# A minibinder on the helical face of RamA

The binder covers a surface formed by the target's first helix and a later helix with its adjoining loop, where aliphatic and aromatic side chains lie among polar and charged ones. The target is a RamA family transcriptional regulator of antibiotic efflux from Enterobacterales. The binder has 83 residues and meets it mainly through helices 2 and 3.

Target sequence: MNLSAKVIETISYWIDNNIHRRLRIEDVARYSGYSKWHFQRIFLHYKGESIGRYIRSRKLQLAAQDLKNTKERIVDISVKYGFDSQQSFNRLFTRSFKMSPGNYRKKKSL

Starting binder sequence: MSELEKLGISEEDFEKQAEIRREYVREHGKLDLPQAKIMLLRLLEIAEENGGKGETAEQIAKIFNKRFKENSIFSRALKEILQ

Folding the sequences together gives this model.
């Protein structure tokens, strides 16, 4: 049994269920029971991307769902997922989805 | 020698997990199944690294329920790990 891989799988699931909590890498590493350095190394090894990029990608994916499925203001979505500012959220979202959050919300689903 | 030390888990290793549990409960209100799985996996990993003998994962989970005064959460965590 590869126990380290199972730890990383479980942490990924935990991240998904706790993403709304202004999640920080320090908190995830602390709860993993590994040192911060070792945790980041094994996370990269098993997931193929850094923990920071993983968390950001998951936050952006959930924000995209909120843009389509709710009437929440864009500023409130950015705060909900713990982005430093709406400007930072807009930049990161646009880089990932190739359009602004506002345009994404207005785009027809079909 | 304590039951944990027979498994290759020092009291120091256990206390580190106990502190993580206390901090987690303070921040989240209770120990939940995902965190219990992480704790169990980490202690199983430590036991394997230290040459723990003859114990099944079920026995380790039972000891952890007892030591953390939980009814069944580590047994439930083990069931999910083995799926």
């Amino acid at each position: 049994m590869n126990l380290s891989a199972k730890v990383i799988e479980t942490i990924s699931y935990w991240i998904d269920n706790n993403i709304h909590r202004r999640l920080r890498i320090e908190d995830v590493a602390r709860y993993s029971g590994y040192s911060k350095w070792h945790f980041q190394r094994i996370f990269l090894h098993y997931k193929g991307e850094s923990i920071g990029r993983y968390i950001r990608s998951r936050k952006l994916q959930l924000a995209a769902q909120d843009l389509k499925n709710t009437k929440e203001r864009i500023v409130d979505i950015s705060v909900k997922y713990g982005f430093d500012s709406q400007q930072s959220f807009n930049r990161l979202f646009t880089r990932s989805f190739k359009m602004s959050p506002g345009n994404y919300r207005k785009k027809k689903s079909l | 020698m304590s039951e944990l030390e027979k498994l290759g888990i020092s009291e120091e290793d256990f206390e580190k997990q106990a502190e993580i549990r206390r901090e987690y409960v303070r921040e989240h209100g209770k120990l939940d199944l995902p965190q219990a799985k992480i704790m169990l996996l980490r202690l199983l990993e430590i036991a394997e690294e230290n040459g723990g003998k003859g114990e099944t994962a079920e026995q380790i989970a039972k000891i952890f329920n007892k030591r953390f005064k939980e009814n069944s959460i580590f047994s439930r965590a083990l069931k999910e790990i083995l799926q």

Every structure here, and every rise, fall or lack of change in binding, is a computational estimate rather than a measurement. Each mutant is compared with the parent sequence, meaning the best design so far, and all replacements are in the binder.

## The target's stretch from R30 to Y34

What do E23->D and E27->D do together? In binder helix 2, E23 lies against the target's R30 and forms a salt bridge with it, while E27 only grazes the target's R21 and Y31.

Result: Computed binding goes up, and the mutant becomes the parent sequence. D23 keeps the salt bridge, and D27 both pairs with R30 and hydrogen-bonds to Y31. The shorter side chains may place their charges better, though neither replacement is tested alone.

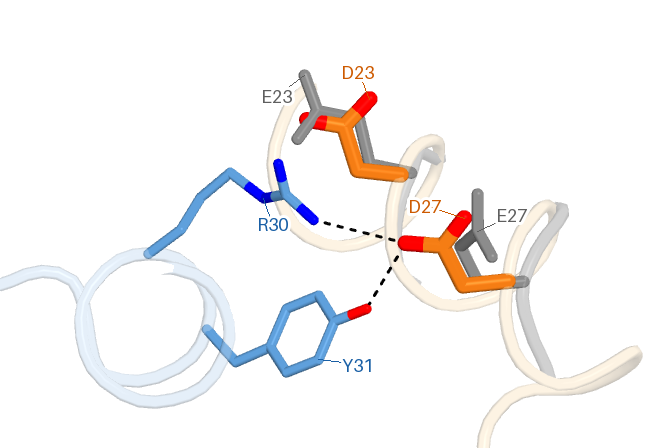
E23->D and E27->D near the target's R30 and Y31, with old side chains gray, new ones orange and target residues blue. Here and below, any dashes link polar atoms that lie close in one sampled model; a bond that most other predictions lack is treated as absent in the text.

What follows from R42->Q in helix 3? The arginine hydrogen-bonds to the backbone of the target's G33 and rests against Y34.

Result: Computed binding goes down. Q42 touches G33 and Y34, but its hydrogen bond goes to the backbone of S32. Arginine's reach and charge may suit this loop better.

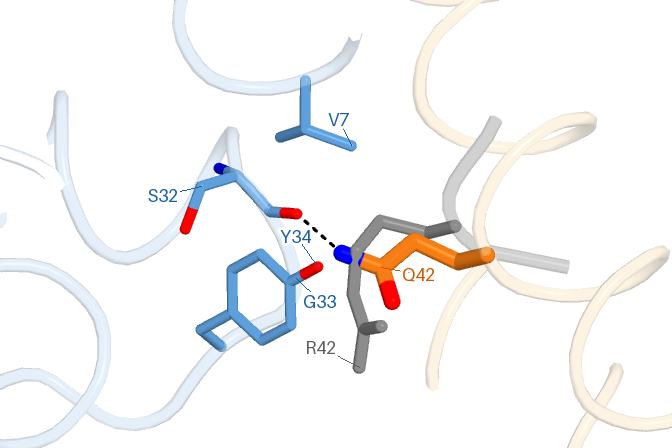
R42->Q with the target's S32, G33 and Y34.

How does H28->F fare? This helix 2 histidine sits against the target's W14, R21 and Y31.

Result: Computed binding goes up, and F28 joins the parent sequence. It has the same neighbors, so the gain probably comes from a larger, less polar ring fitting better among them.

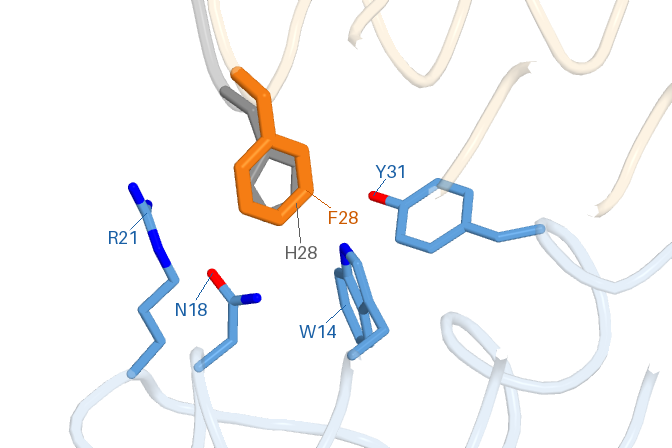
H28->F among the target's W14, N18, R21 and Y31.

## The two ends of the interface

What happens with L44->Q and E45->R in helix 3? L44 only brushes the target's L3. E45 contacts the target's L3 and Y34 and hydrogen-bonds to S4 and Y34.

Result: Computed binding goes down sharply. Q44 has no lasting contact, and R45 keeps only L3. Losing the glutamate's hydrogen bonds is a plausible cause, but the two replacements are not separated.

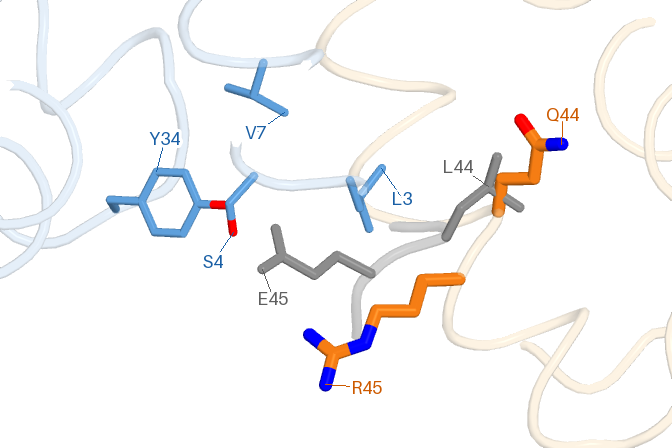
L44->Q and E45->R near the target's L3, S4 and Y34.

What about D23->W and D27->W, back in helix 2? Both aspartates form salt bridges with the target's R30, and D27 also hydrogen-bonds to Y31.

Result: The pair makes computed binding go down. W23 leans on R30, W27 hardly reaches Y31, and the binder's E45 loses its bond to the target's S4. Bulk appears to be a poor substitute for charge pairing here.

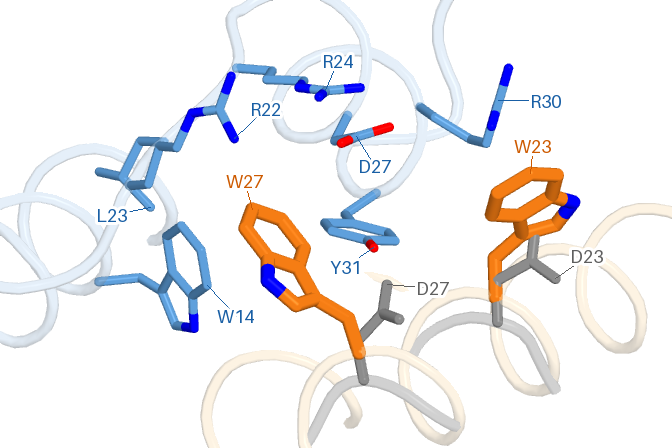
D23->W and D27->W with nearby target residues, including R30 and Y31.

## Around the target's aromatic residues

What is the effect of Q35->M? This helix 3 glutamine hydrogen-bonds to the backbone of the target's Y31.

Result: Computed binding holds about level, and the parent sequence stays. M35 rests against Y31, suggesting that the hydrogen bond adds little or that nonpolar contact makes up for it.

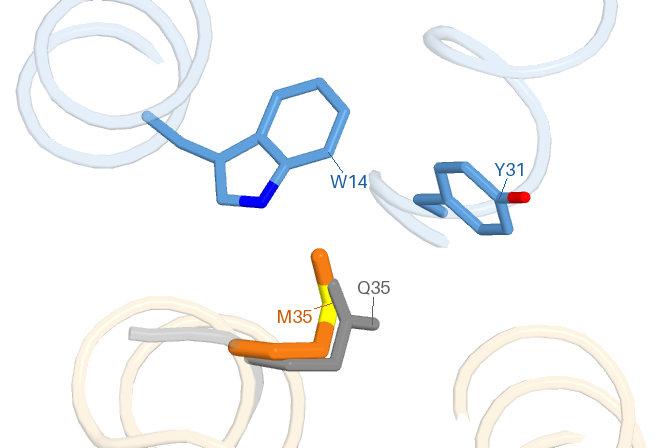
Q35->M beside the target's W14 and Y31.

How do Y24->L and L44->F fare together? Y24, in helix 2, lies against the target's W14 and Y31 and hydrogen-bonds to W14. L44 just reaches the target's L3.

Result: Computed binding goes down steeply, and the binder can no longer be placed reliably. Leucine lacks tyrosine's ring and hydroxyl, which may account for this, although F44 could contribute.

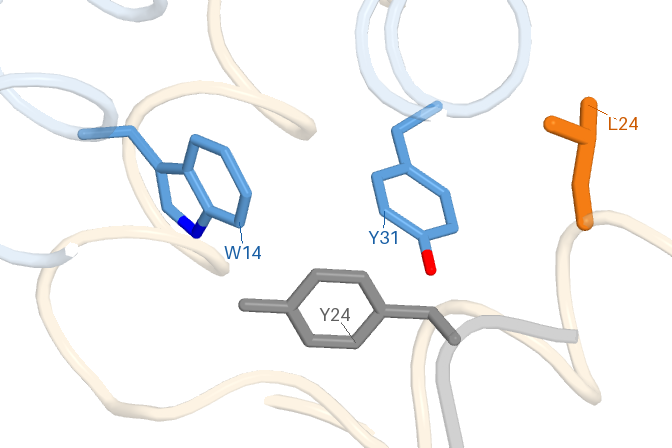
Y24->L laid onto the earlier design's pose, with the target's W14 and Y31.

What does R42->S do? The arginine again starts against the target's Y34, bonded to the G33 backbone.

Result: Computed binding goes down a long way, with no trustworthy arrangement of the complex. Serine is shorter than glutamine and fares worse, which suggests that this position needs length to reach the loop.

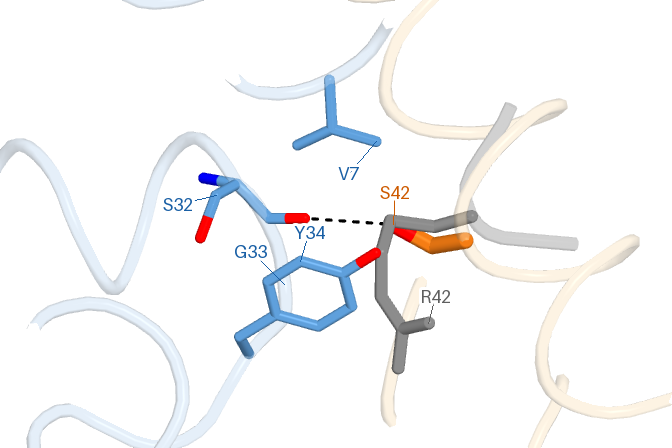
R42->S near the target's V7, S32, G33 and Y34.

What comes of F28->N? The phenylalanine nestles against the target's W14, R21 and Y31.

Result: Computed binding goes down. N28 makes no consistent contact, and the binder's Y24 loses its hydrogen bond to W14. New backbone hydrogen bonds from the binder's Q17 and R21 apparently do not make up for the missing ring.

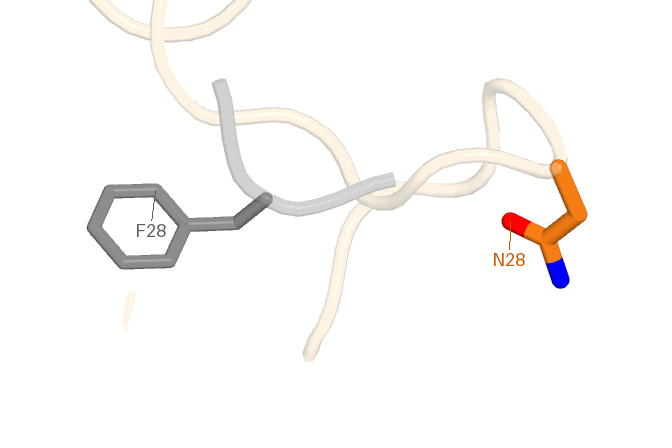
F28->N, with the old binder laid onto the new pose and no target residue close enough to draw.

## The rim of the interface

What happens with E48->Q and L82->D? E48, in helix 3, lies against the target's L3, and L82, in helix 5, skims the target's M1.

Result: Computed binding goes up, and both replacements enter the parent sequence. Q48 only grazes L3, and D82 has no persistent contact. Elsewhere, the binder's Q17 and R21 bond to the backbones of the target's G33 and Y31, while D27 loses its salt bridge and Q35 its hydrogen bond. The same new bonds appear with F28->N, so the contacts do not clearly explain the gain.

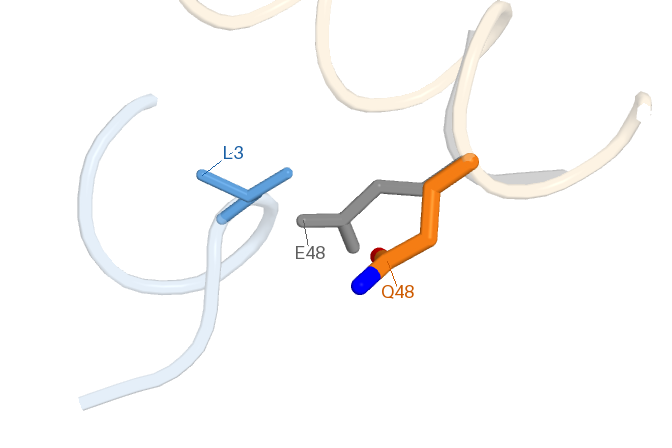
E48->Q beside the target's L3.

What do R21->Y and Q35->I bring? The binder's R21, in helix 2, now hydrogen-bonds to the backbone of the target's Y31, while Q35 lightly touches the target's I11, W14 and Y31.

Result: Computed binding is essentially unchanged, so neither is kept. Y21 makes no regular contact, and I35 settles against W14. Added nonpolar contact may offset the lost hydrogen bonds, which include those from the binder's Q17 to G33 and E45 to S4.

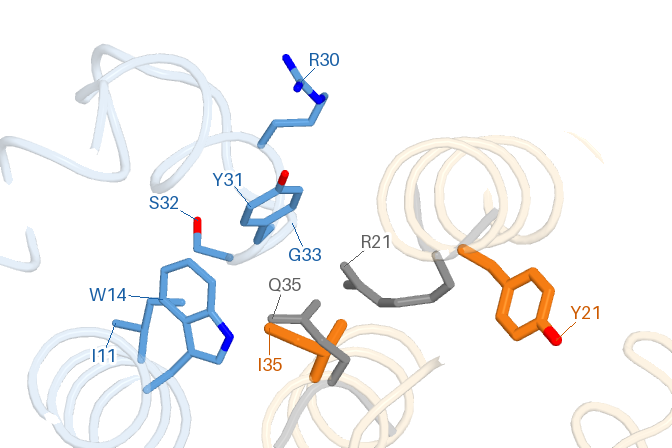
R21->Y and Q35->I near the target's I11, W14 and Y31.

## The target's first helix and its neighbors

How do D32->V and L41->E fare? D32, in a binder loop, is at the fringe of the target's W14. L41, in helix 3, lies against the target's K6 and V7.

Result: Computed binding goes down heavily, and the model finds no dependable docking. A carboxylate against V7 is the likelier cause, despite the nearby lysine, but V32 may share in the loss.

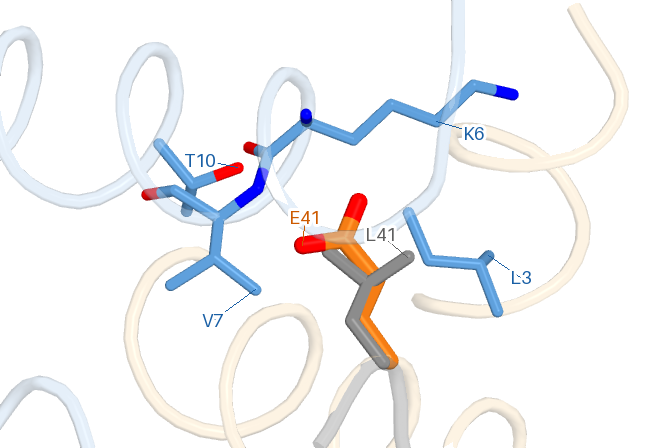
L41->E laid onto the earlier design's pose, with the target's L3, K6, V7 and T10.

What is the effect of I38->F? This helix 3 isoleucine fits against the target's T10, I11 and S32.

Result: Computed binding goes down by a large margin. F38 keeps those neighbors and adds W14, but the binder's R42 loses its contact with V7 and its bond to G33. The ring is probably too large and disturbs the fit around it.

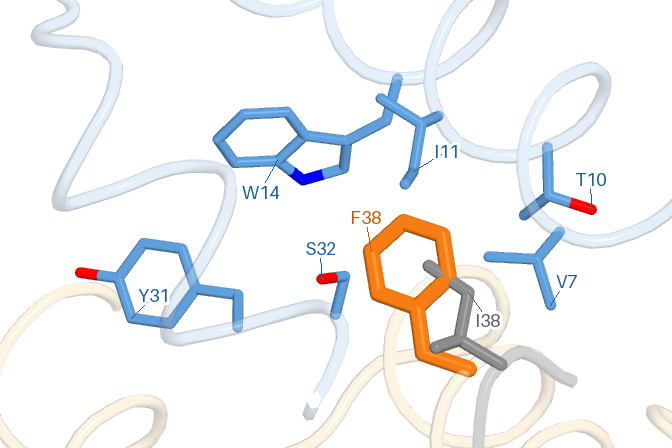
I38->F among the target's T10, I11, W14 and S32.

What about F28->I? The helix 2 ring lies against the target's W14, R21 and Y31.

Result: Computed binding goes down sharply. I28 fails to hold any contact, and the binder's I20 leaves Y31. Taken with the histidine and asparagine versions, this suggests that the site favors a flat ring, and that being nonpolar is not enough.

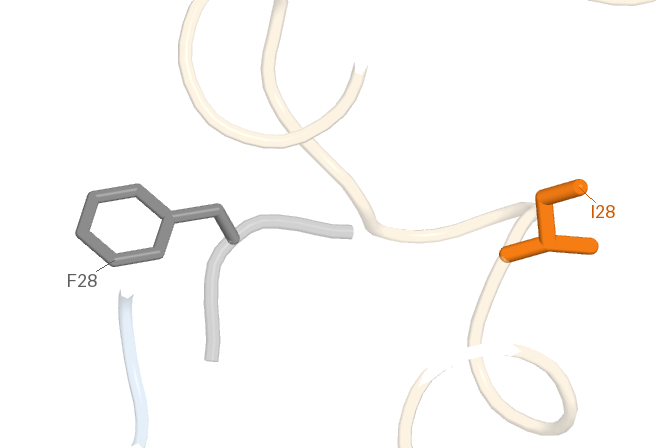
F28->I, with the old binder laid onto the new pose and no target residue within drawing range.

What follows from R21->P and L41->K? The binder's R21 bonds to the target's Y31 backbone, and L41 covers the target's K6 and V7.

Result: Computed binding goes far down, leaving the binder's position uncertain. Proline could distort helix 2, and lysine brings a positive charge close to K6 and V7. Either could be responsible.

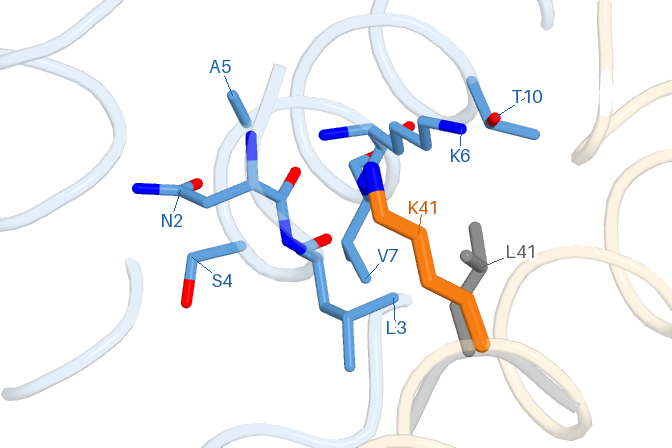
L41->K laid onto the earlier design's pose, near the target's L3, K6, V7 and T10.

What do I20->A and I38->T do? I20, in helix 2, rests on the target's R30 and Y31, and I38 on the target's T10, I11 and S32.

Result: Computed binding goes down markedly. A20 retains only R30 and T38 only S32, while the binder's P34 slips off the target's Y13. Both replacements remove nonpolar surface, the likely cost, though their shares are unknown.

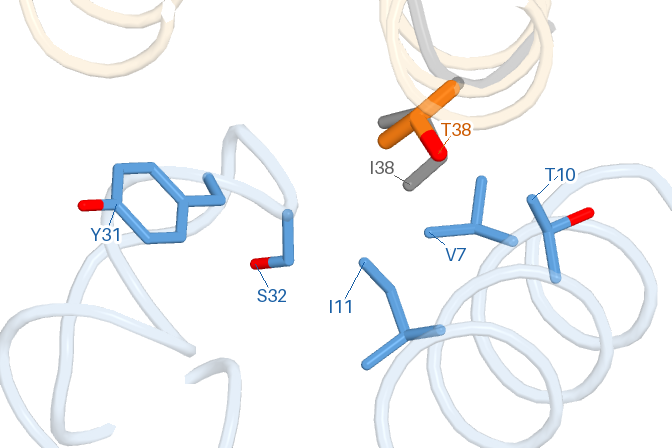
I38->T near the target's T10, I11 and S32.

How do Q35->V and L41->T compare with the parent sequence? Q35 brushes the target's I11, W14 and Y31, and L41 sits against K6 and V7.

Result: Computed binding goes down. V35 just reaches W14, T41 touches L3 and V7 but not K6, and the binder's I20 loses its contacts. Since position 35 tolerates other nonpolar residues, the smaller, more polar T41 is the likelier cause.

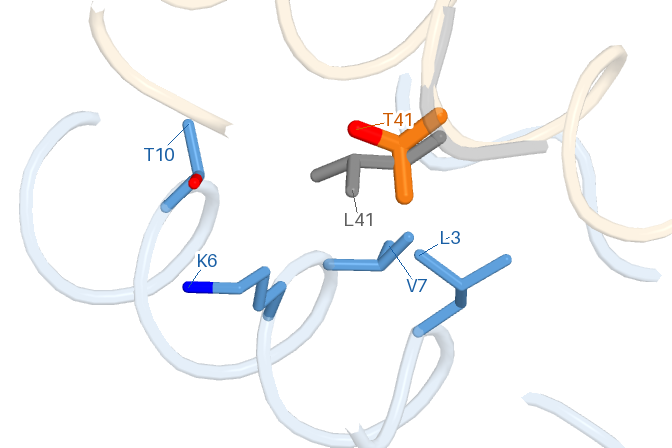
L41->T with the target's L3, K6, V7 and T10.

What happens with Y24->V and I38->D? Y24 hydrogen-bonds to the target's W14 and lies against W14 and Y31, while I38 meets the target's T10, I11 and S32.

Result: Computed binding goes down steeply, and no reliable complex emerges. Removing an aromatic ring and placing a charge beside I11 could each be costly, and this mutant cannot distinguish them.

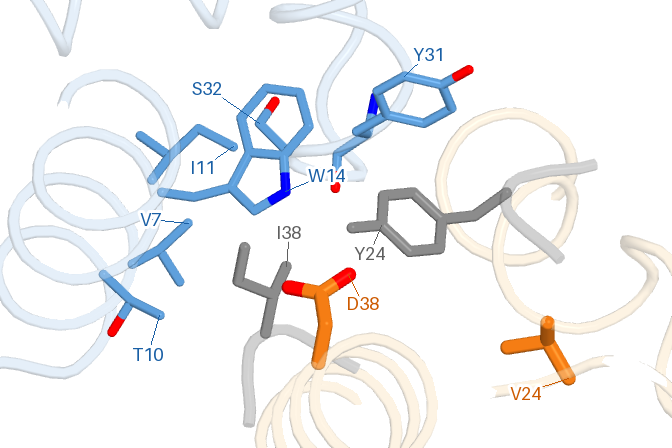
Y24->V and I38->D laid onto the earlier design's pose, near the target's T10, I11, W14 and Y31.

## What this target wants from a binder

The best design carries E23->D, E27->D, H28->F, E48->Q and L82->D. Its computed binding is far above that of the start, and its interface is predicted with confidence.

Final binder sequence: MSELEKLGISEEDFEKQAEIRRDYVRDFGKLDLPQAKIMLLRLLEIAQENGGKGETAEQIAKIFNKRFKENSIFSRALKEIDQ

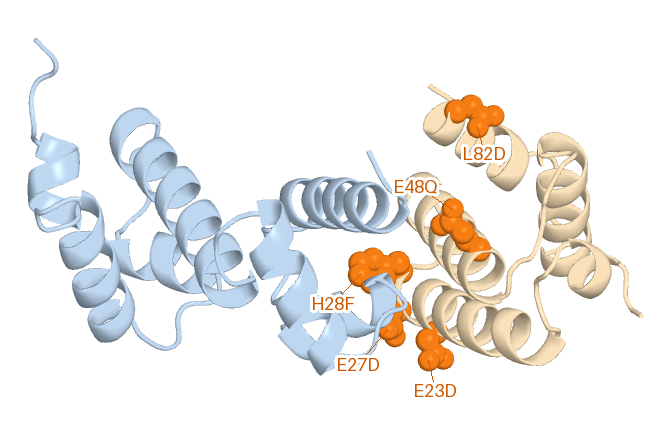
The whole final complex, with the target pale blue, the binder pale orange and side chains that differ from the start as orange spheres.

In binder helix 2, the predictions favor aromatic rings against the target's W14 and Y31: phenylalanine at 28 and, on evidence from paired replacements, tyrosine at 24. I20 adds nonpolar contact nearby. Short acidic side chains at 23 and 27 suit the target's R30 and Y31.

In helix 3, they favor medium-sized aliphatic residues along the target's first helix, isoleucine at 38 and leucine at 41. They also favor a long arginine at 42 to reach the G33 backbone, and probably glutamate at 45 to bond with S4 and Y34. Position 35 looks tolerant, and the preference for Q48 with D82 remains unexplained.

The predictions argue against losing the rings at 24 or 28, putting tryptophans at 23 and 27, shortening R42 or reversing the charge at 45. They also disfavor a bulky ring at 38 and, judging from paired replacements, polar or charged side chains at 38 or 41.